# Shaping a minibinder against a Brevundimonas DUF4258 protein

The surface covered by this 76-residue minibinder, on a DUF4258 domain-containing protein from Brevundimonas sp., comprised an acidic loop, an exposed strand edge and a hydrophobic patch extending onto a neighbouring helix. All structures and binding effects here were computed, and none was tested experimentally.

Target sequence: MARGQGPWTPAQATQHINSCAKRDDLQLSWTHHATERMRERGLVMSDLLYLLKTGFVHDEAEASTREGFFKYRVEGTTPNSNRRAVRVVVIPDPKSSGMKLVTIMWRDER

Starting binder: MSENLKFLLDILKIYSKNDPEQYKKYEEISKDPEFKEAFSKLPNSFSQKKFKETAIKILRKKGLEEQAKEIEEYFQ

Predicted starting complex, target first:
């Protein structure tokens, strides 16, 4: 389980996010913007779930607009990324297996 | 098509790869309005538990036991 509200170190965030993505009670919410970004890149839900289960957070947390919640950048390759690294920005809920998908992009995108 | 239904089809496509008979089943599911209806009741978000329950229920209702087992296997 999560250690507290955050912000978490990259290692702690990786562990929390990977753990949540493997649980049966995983819940994801997203915006239309985020799903459009997936479609534009040929990425599907299985890529998102794979990335959340196996990806890594390397960067420090960023504040979100909601007090007590932080953004984390999860990175890795996925089954449909053709070996191109993907980055997803998520806001995990420290008290559940829930996460909000903010956006998704190629790691090498400007 | 809802993101949850797209996800079901993506999973089934993985198991149908390079198998014409399984790919034919996948195509039939993609066109079946009962699958669209079953998944239309889910919110525009993802709950792994509810997704699995919804997918397995409709697959078994349609006699697609092999596909229901594939969904179970995918989440192991």
């Amino acid at each position: 389980m999560a250690r507290g509200q955050g912000p978490w170190t990259p290692a702690q965030a990786t562990q929390h996010i990977n753990s949540c993505a493997k649980r049966d009670d995983l819940q994801l919410s997203w915006t239309h913007h985020a799903t459009e970004r997936m479609r534009e890149r040929g990425l599907v839900m299985s890529d998102l779930l794979y990335l959340l289960k196996t990806g890594f957070v390397h960067d420090e947390a960023e504040a979100s607009t909601r007090e007590g919640f932080f953004k984390y950048r999860v990175e890795g390759t996925t089954p449909n990324s053709n070996r191109r690294a993907v980055r997803v920005v998520v806001i995990p809920d420290p008290k559940s297996s829930g996460m909000k998908l903010v956006t998704i992009m190629w790691r090498d995108e400007r | 098509m809802s993101e949850n239904l797209k996800f079901l089809l993506d999973i089934l496509k993985i198991y149908s790869k390079n198998d014409p008979e399984q790919y034919k089943k996948y195509e039939e599911i993609s066109k079946d309005p009962e699958f669209k209806e079953a998944f239309s009741k889910l919110p525009n978000s993802f709950s792994q538990k509810k997704f699995k329950e919804t997918a397995i229920k409709i697959l078994r209702k349609k006699g697609l036991e092999e596909q229901a087992k594939e969904i179970e296997e995918y989440f192991q």

Initially, the binder's first helix lay against target Trp30, Val44, Met45, Ser46 and Leu49. A binder loop and the start of helix 4 followed the target chain from Arg23 to Trp30, pairing with it through backbone hydrogen bonds.

## 1. F46W and S47A

Binder loop residue Phe46 hydrogen-bonded backbone to backbone with target Leu28 and nestled among Leu28, Trp30, Met45 and Leu49. Its neighbour Ser47 grazed target Leu26 and Gln27.

The design scored far below the start, with no reliable bound arrangement. Tryptophan may have been too bulky for the patch, although the serine swap could also have disturbed the loop.

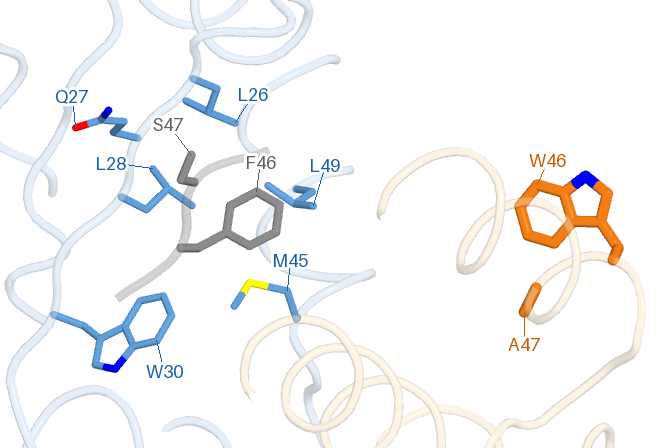
F46W and S47A overlaid on the earlier pose, with old side chains gray, new ones orange and target residues, including Leu28, Trp30 and Met45, blue. Each close-up shows one of several predicted models, with close polar atoms joined by dashes; some don't hold up in repeat predictions, and the text doesn't count them.

## 2. E3V and Q48L

Binder Glu3, in helix 1, rested on target Trp30. Binder Gln48, in helix 4, touched target Asp24 and hydrogen-bonded to the backbones of Arg23 and Leu26.

Predicted affinity was essentially unchanged, and the starting design stayed. Val3 still met Trp30, while Leu48 kept the Asp24 contact and Leu26 backbone pairing. The Arg23 bond disappeared, but binder Asn44 gained packing and a backbone bond with target Trp30. Either these changes offset each other or neither original side chain contributed much.

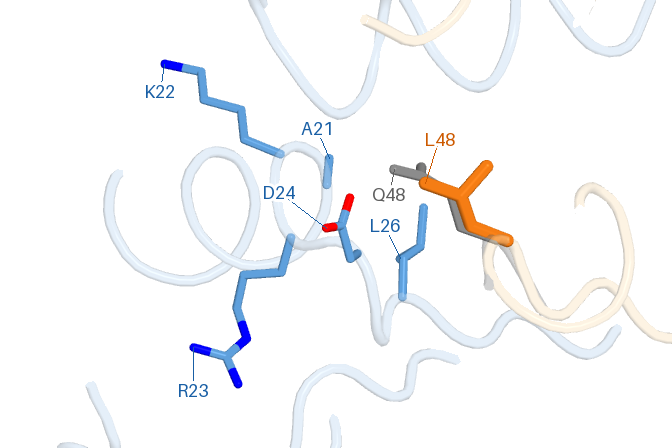
Q48L beside target Arg23, Asp24 and Leu26.

## 3. F7L and K52L

In helix 1, binder Phe7 covered target Met45, Ser46 and Leu49, while binder Lys52, in helix 4, formed a salt bridge with target Asp24.

This pair underperformed the start badly in silico, and the binder could not be placed with confidence. Leucine offers neither a broad aromatic face nor a positive charge, so either loss might have been responsible.

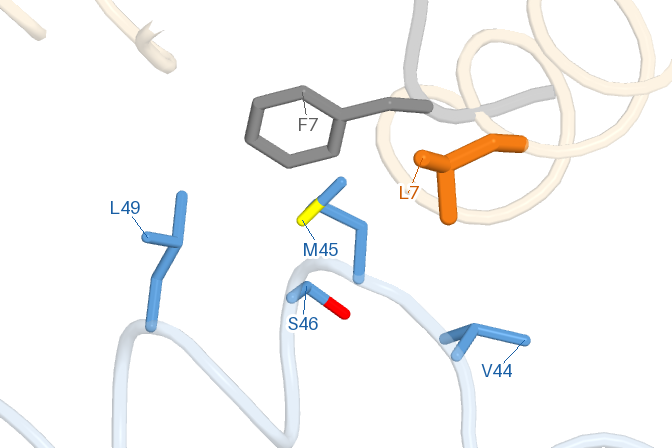
F7L overlaid on the earlier pose, near target Met45, Ser46 and Leu49.

## 4. E3D and F7M

These swaps shortened binder Glu3, which lay on target Trp30, and replaced the Phe7 ring over target Met45, Ser46 and Leu49 with a flexible chain.

Predicted affinity decreased sharply from the start, and no dependable complex emerged. Together with the leucine result, this suggested that hydrophobicity alone was insufficient at position 7, though neither design isolated that swap.

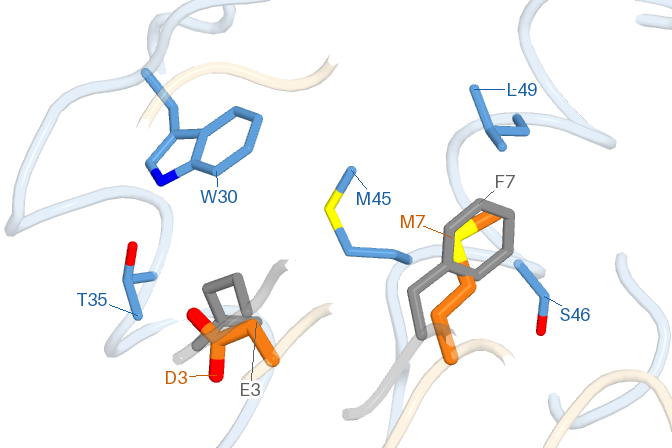
F7M and E3D with target Trp30, Thr35, Met45 and Leu49.

## 5. K49R and E70M

Binder Lys49, in helix 4, engaged target Asp24 only through a backbone hydrogen bond. Binder Glu70, in helix 5, had no persistent target contact.

The modelled interaction got stronger, making this the best design so far, and both swaps were carried forward. Arg49 kept the backbone bond, added a salt bridge to Asp24 and leaned against target Asp25. Its long reach and broad guanidinium group probably suited the acidic loop. Met70 made no lasting contact, but an indirect contribution could not be excluded.

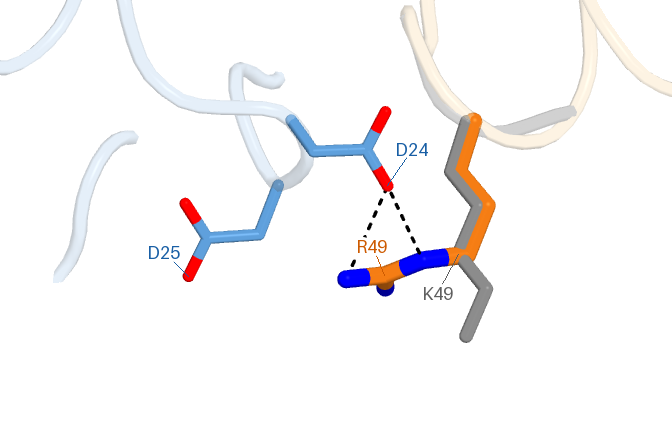
K49R next to target Asp24 and Asp25.

## 6. D10E and E27L

In the best design so far, binder Asp10 of helix 1 only brushed target Val44. Binder Glu27, in helix 2, had no regular partner on the target.

The new design outperformed its parent in silico, and both swaps were kept. Glu10 packed against target Val44 and Ser46 and hydrogen-bonded to both the backbone and side chain of Ser46, while binder Phe7 lost contact with that serine. The extra methylene plausibly brought the carboxylate within reach of these donors. Leu27 stayed out of steady contact, and its share was not tested separately.

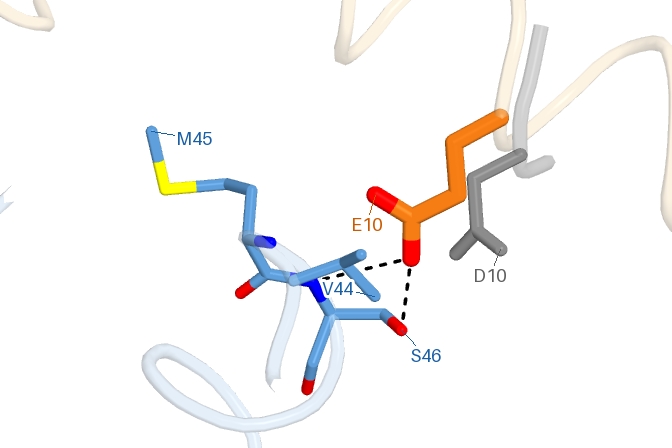
D10E alongside target Val44, Met45 and Ser46.

## 7. E3D and S45D

Binder Glu3 now touched target Thr35 as well as Trp30, and binder loop residue Ser45 sat against target Ser29.

With aspartate at both positions, the modelled interaction became much weaker than in design 6. Asp45 still met Ser29, but Asp3 had no stable contact. Binder Asn44 also lost its hydrogen bond to target Trp30, and binder Glu10 its packing against target Ser46. Shorter reach at position 3, or added negative charge approaching the acidic loop, could have hurt.

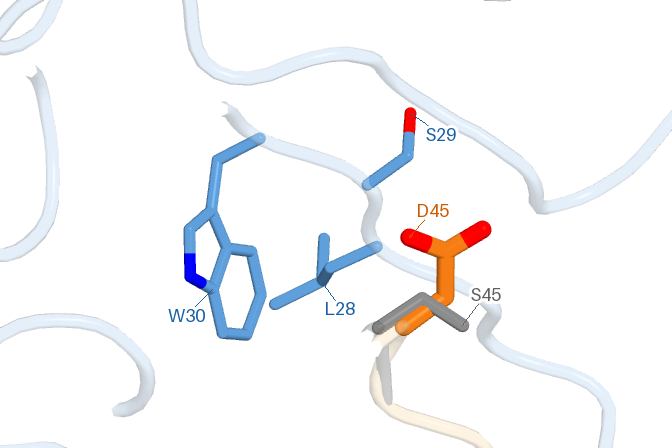
S45D beside target Leu28, Ser29 and Trp30.

## 8. F7L and F46I

Both swaps exchanged a binder ring for an aliphatic chain. Phe7 had contacted target Met45 and Leu49, and Phe46 had shared those partners while also reaching Leu28 and Trp30.

The result scored far below design 6 and gave no trustworthy binding geometry. The phenylalanines probably covered the patch jointly in a way that smaller, branched side chains could not.

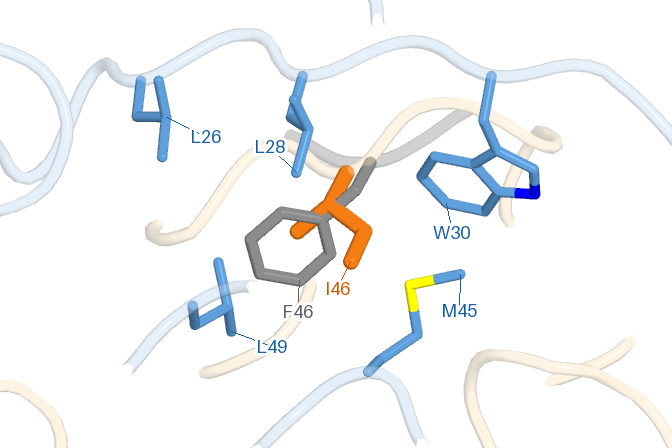
F46I among target Leu28, Trp30, Met45 and Leu49.

## 9. F7Y and E10T

Here a hydroxyl was added to binder Phe7, over target Met45 and Leu49. Threonine replaced binder Glu10, which had touched target Val44 and hydrogen-bonded to Ser46.

Relative to design 6, predicted affinity decreased steeply. Tyr7 retained the ring's contacts and added Ser46, whereas Thr10 only skimmed that serine. Losing the glutamate's hydrogen bonds seemed the simplest explanation, although a hydroxyl beside a hydrophobic patch may have carried its own cost.

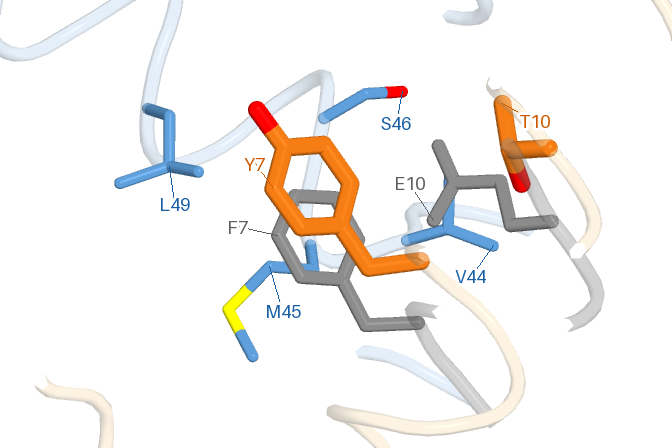
F7Y and E10T facing target Val44, Met45, Ser46 and Leu49.

## 10. S45N and K52R

Binder Ser45 lay against target Ser29, and binder Lys52 paired with the charge of target Asp24.

This design underperformed the best design so far by a wide margin in silico. Asn45 and Arg52 both preserved those interactions, so their own contacts did not explain the result. Elsewhere, binder Asn44 lost its bond to target Trp30 and binder Gln48 its packing on Asp24, perhaps reflecting a shifted loop.

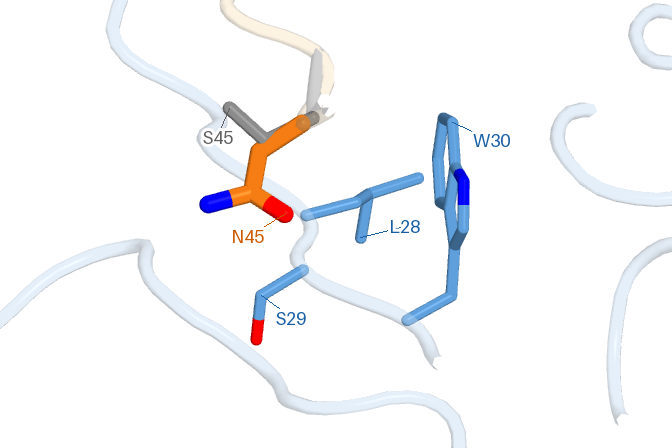
S45N near target Leu28, Ser29 and Trp30.

## 11. N44Y and S45N

Adjacent binder loop residues changed together: Asn44, which hydrogen-bonded to target Trp30, and Ser45, which contacted target Ser29.

The modelled interaction got far weaker than in design 6. Asn45 stayed on Ser29, but Tyr44 hardly reached Trp30, and binder Glu3 came away from target Trp30 and Thr35. The large ring probably could not reproduce asparagine's compact polar contact. S45N had also appeared in the previous design and remained a suspect.

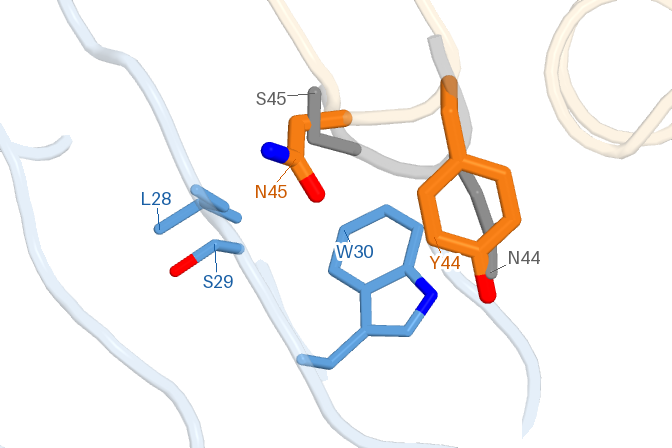
N44Y and S45N along target Leu28, Ser29 and Trp30.

## 12. E3T and F7I

Beta-branched residues replaced binder Glu3, which met target Trp30 and Thr35, and binder Phe7, which met target Met45 and Leu49.

The design scored far below the best design so far. Thr3 kept only Trp30 and Ile7 only Met45. Binder Ile14 picked up target Pro79, but the binder loop lost its Ser29 and Met45 packing and its Trp30 hydrogen bond. The binder may have settled differently without the ring, and beta-branching also tends to disfavour helices.

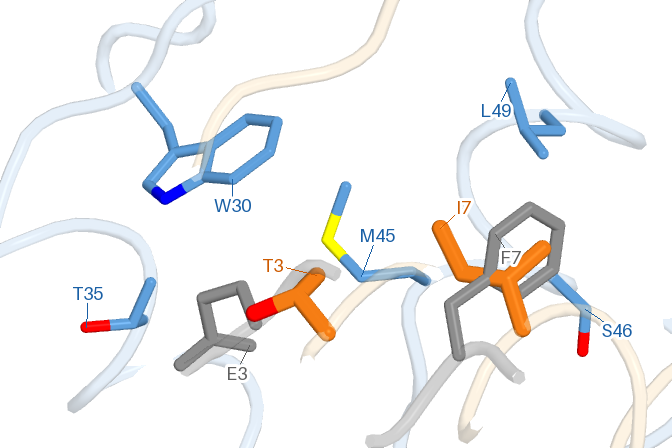
F7I and E3T opposite target Trp30, Thr35, Met45 and Leu49.

## 13. F46N and K52Q

Neutral amides took the places of binder Phe46, seated among target Leu28, Trp30, Met45 and Leu49, and binder Lys52, a salt-bridge partner of target Asp24.

A large decrease in predicted affinity from design 6 followed, with no convincing docked structure. Removing both the central hydrophobic contact and a charge pair was probably too much, though their costs could not be separated.

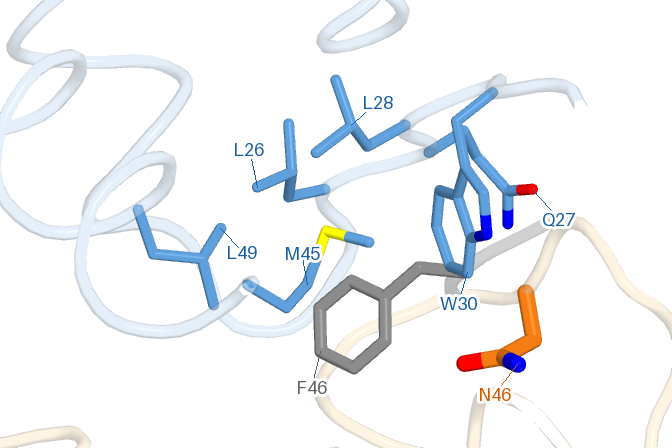
F46N with target Leu28, Trp30, Met45 and Leu49.

## 14. E3D and Y74R

Binder Glu3 rested against target Trp30 and Thr35, while binder Tyr74, in helix 5, made only glancing contact with target Ser46.

In silico, the variant greatly underperformed design 6. Asp3 lost Thr35 but touched and hydrogen-bonded to Trp30, and Arg74 remained marginal at Ser46. These modest changes did not account for so large a drop. Tyr74 may have supported the binder's own fold.

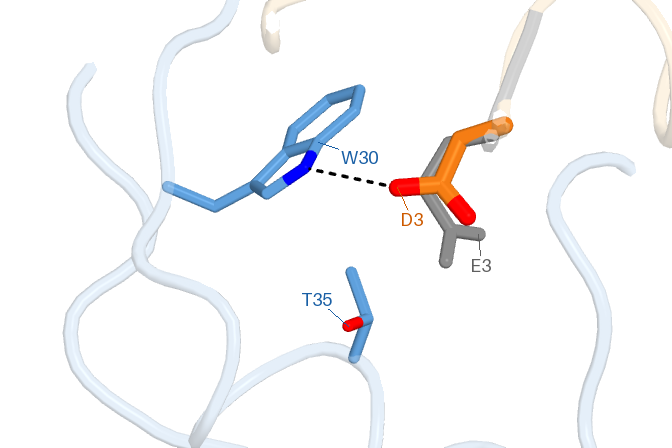
E3D beside target Trp30 and Thr35.

## 15. E3Q and S45W

One swap neutralised binder Glu3, next to target Trp30 and Thr35. The other enlarged binder Ser45, next to target Ser29.

Predicted affinity decreased relative to design 6. Trp45 spanned target Gln27 and Ser29, but Gln3 made no sustained contact. Binder Asn44 lost its Trp30 bond, and binder Arg49 its salt bridge to target Asp24. The added strand contact apparently did not repay those losses.

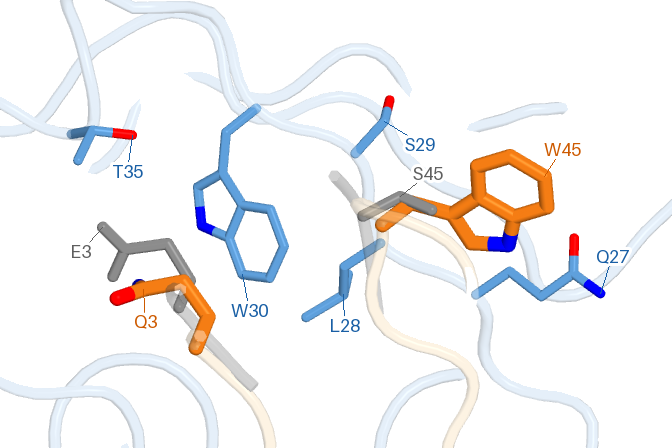
S45W and E3Q with target Gln27, Ser29, Trp30 and Thr35.

## 16. E3R and F7M

The charge of binder Glu3, beside target Trp30 and Thr35, was reversed, and methionine replaced binder Phe7 over target Met45 and Leu49.

The design scored far below the best design so far, and its placement on the target was uncertain. This fitted the other designs lacking the Phe7 ring, although the arginine may have contributed.

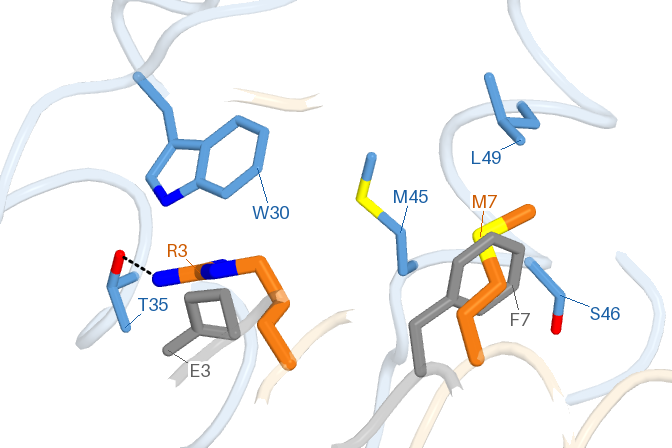
F7M and E3R near target Trp30, Thr35, Met45 and Leu49.

## The resulting binder and the target's preferences

Design 6 was the best overall. It carried K49R, E70M, D10E and E27L, and its confidently modelled complex scored far above the start.

Final binder: MSENLKFLLEILKIYSKNDPEQYKKYLEISKDPEFKEAFSKLPNSFSQRKFKETAIKILRKKGLEEQAKMIEEYFQ

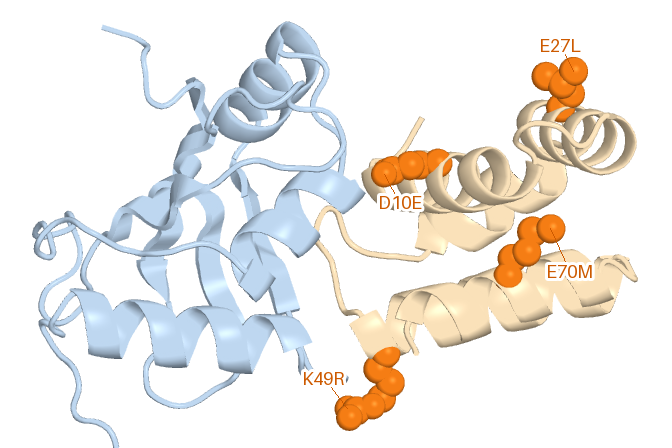
The whole final complex, with the target pale blue, the binder pale orange and side chains that differ from the start as orange spheres.

The predictions favoured phenylalanine at binder positions 7 and 46, covering target Met45 and Leu49, with Phe46 also reaching Leu28 and Trp30. Every design that replaced either ring scored far lower, though each included a second swap. Backbone bonds from binder positions 46, 48 and 49 to target Leu28, Leu26 and Asp24 aligned the chains.

Around that core, the models preferred long, charged binder side chains: Glu10 to hydrogen-bond with target Ser46, and Arg49 with Lys52 to pair with target Asp24. Along the strand they favoured the binder's compact Asn44 and Ser45. Binder position 3 was less clear, since valine matched glutamate in an early design that also tolerated Leu48, while its other replacements came with swaps that could themselves explain the losses.

On these predictions, the things to avoid were resizing the phenylalanines or making them polar, shortening position 10, removing the charge at 52, and adding bulk or negative charge at 44 and 45.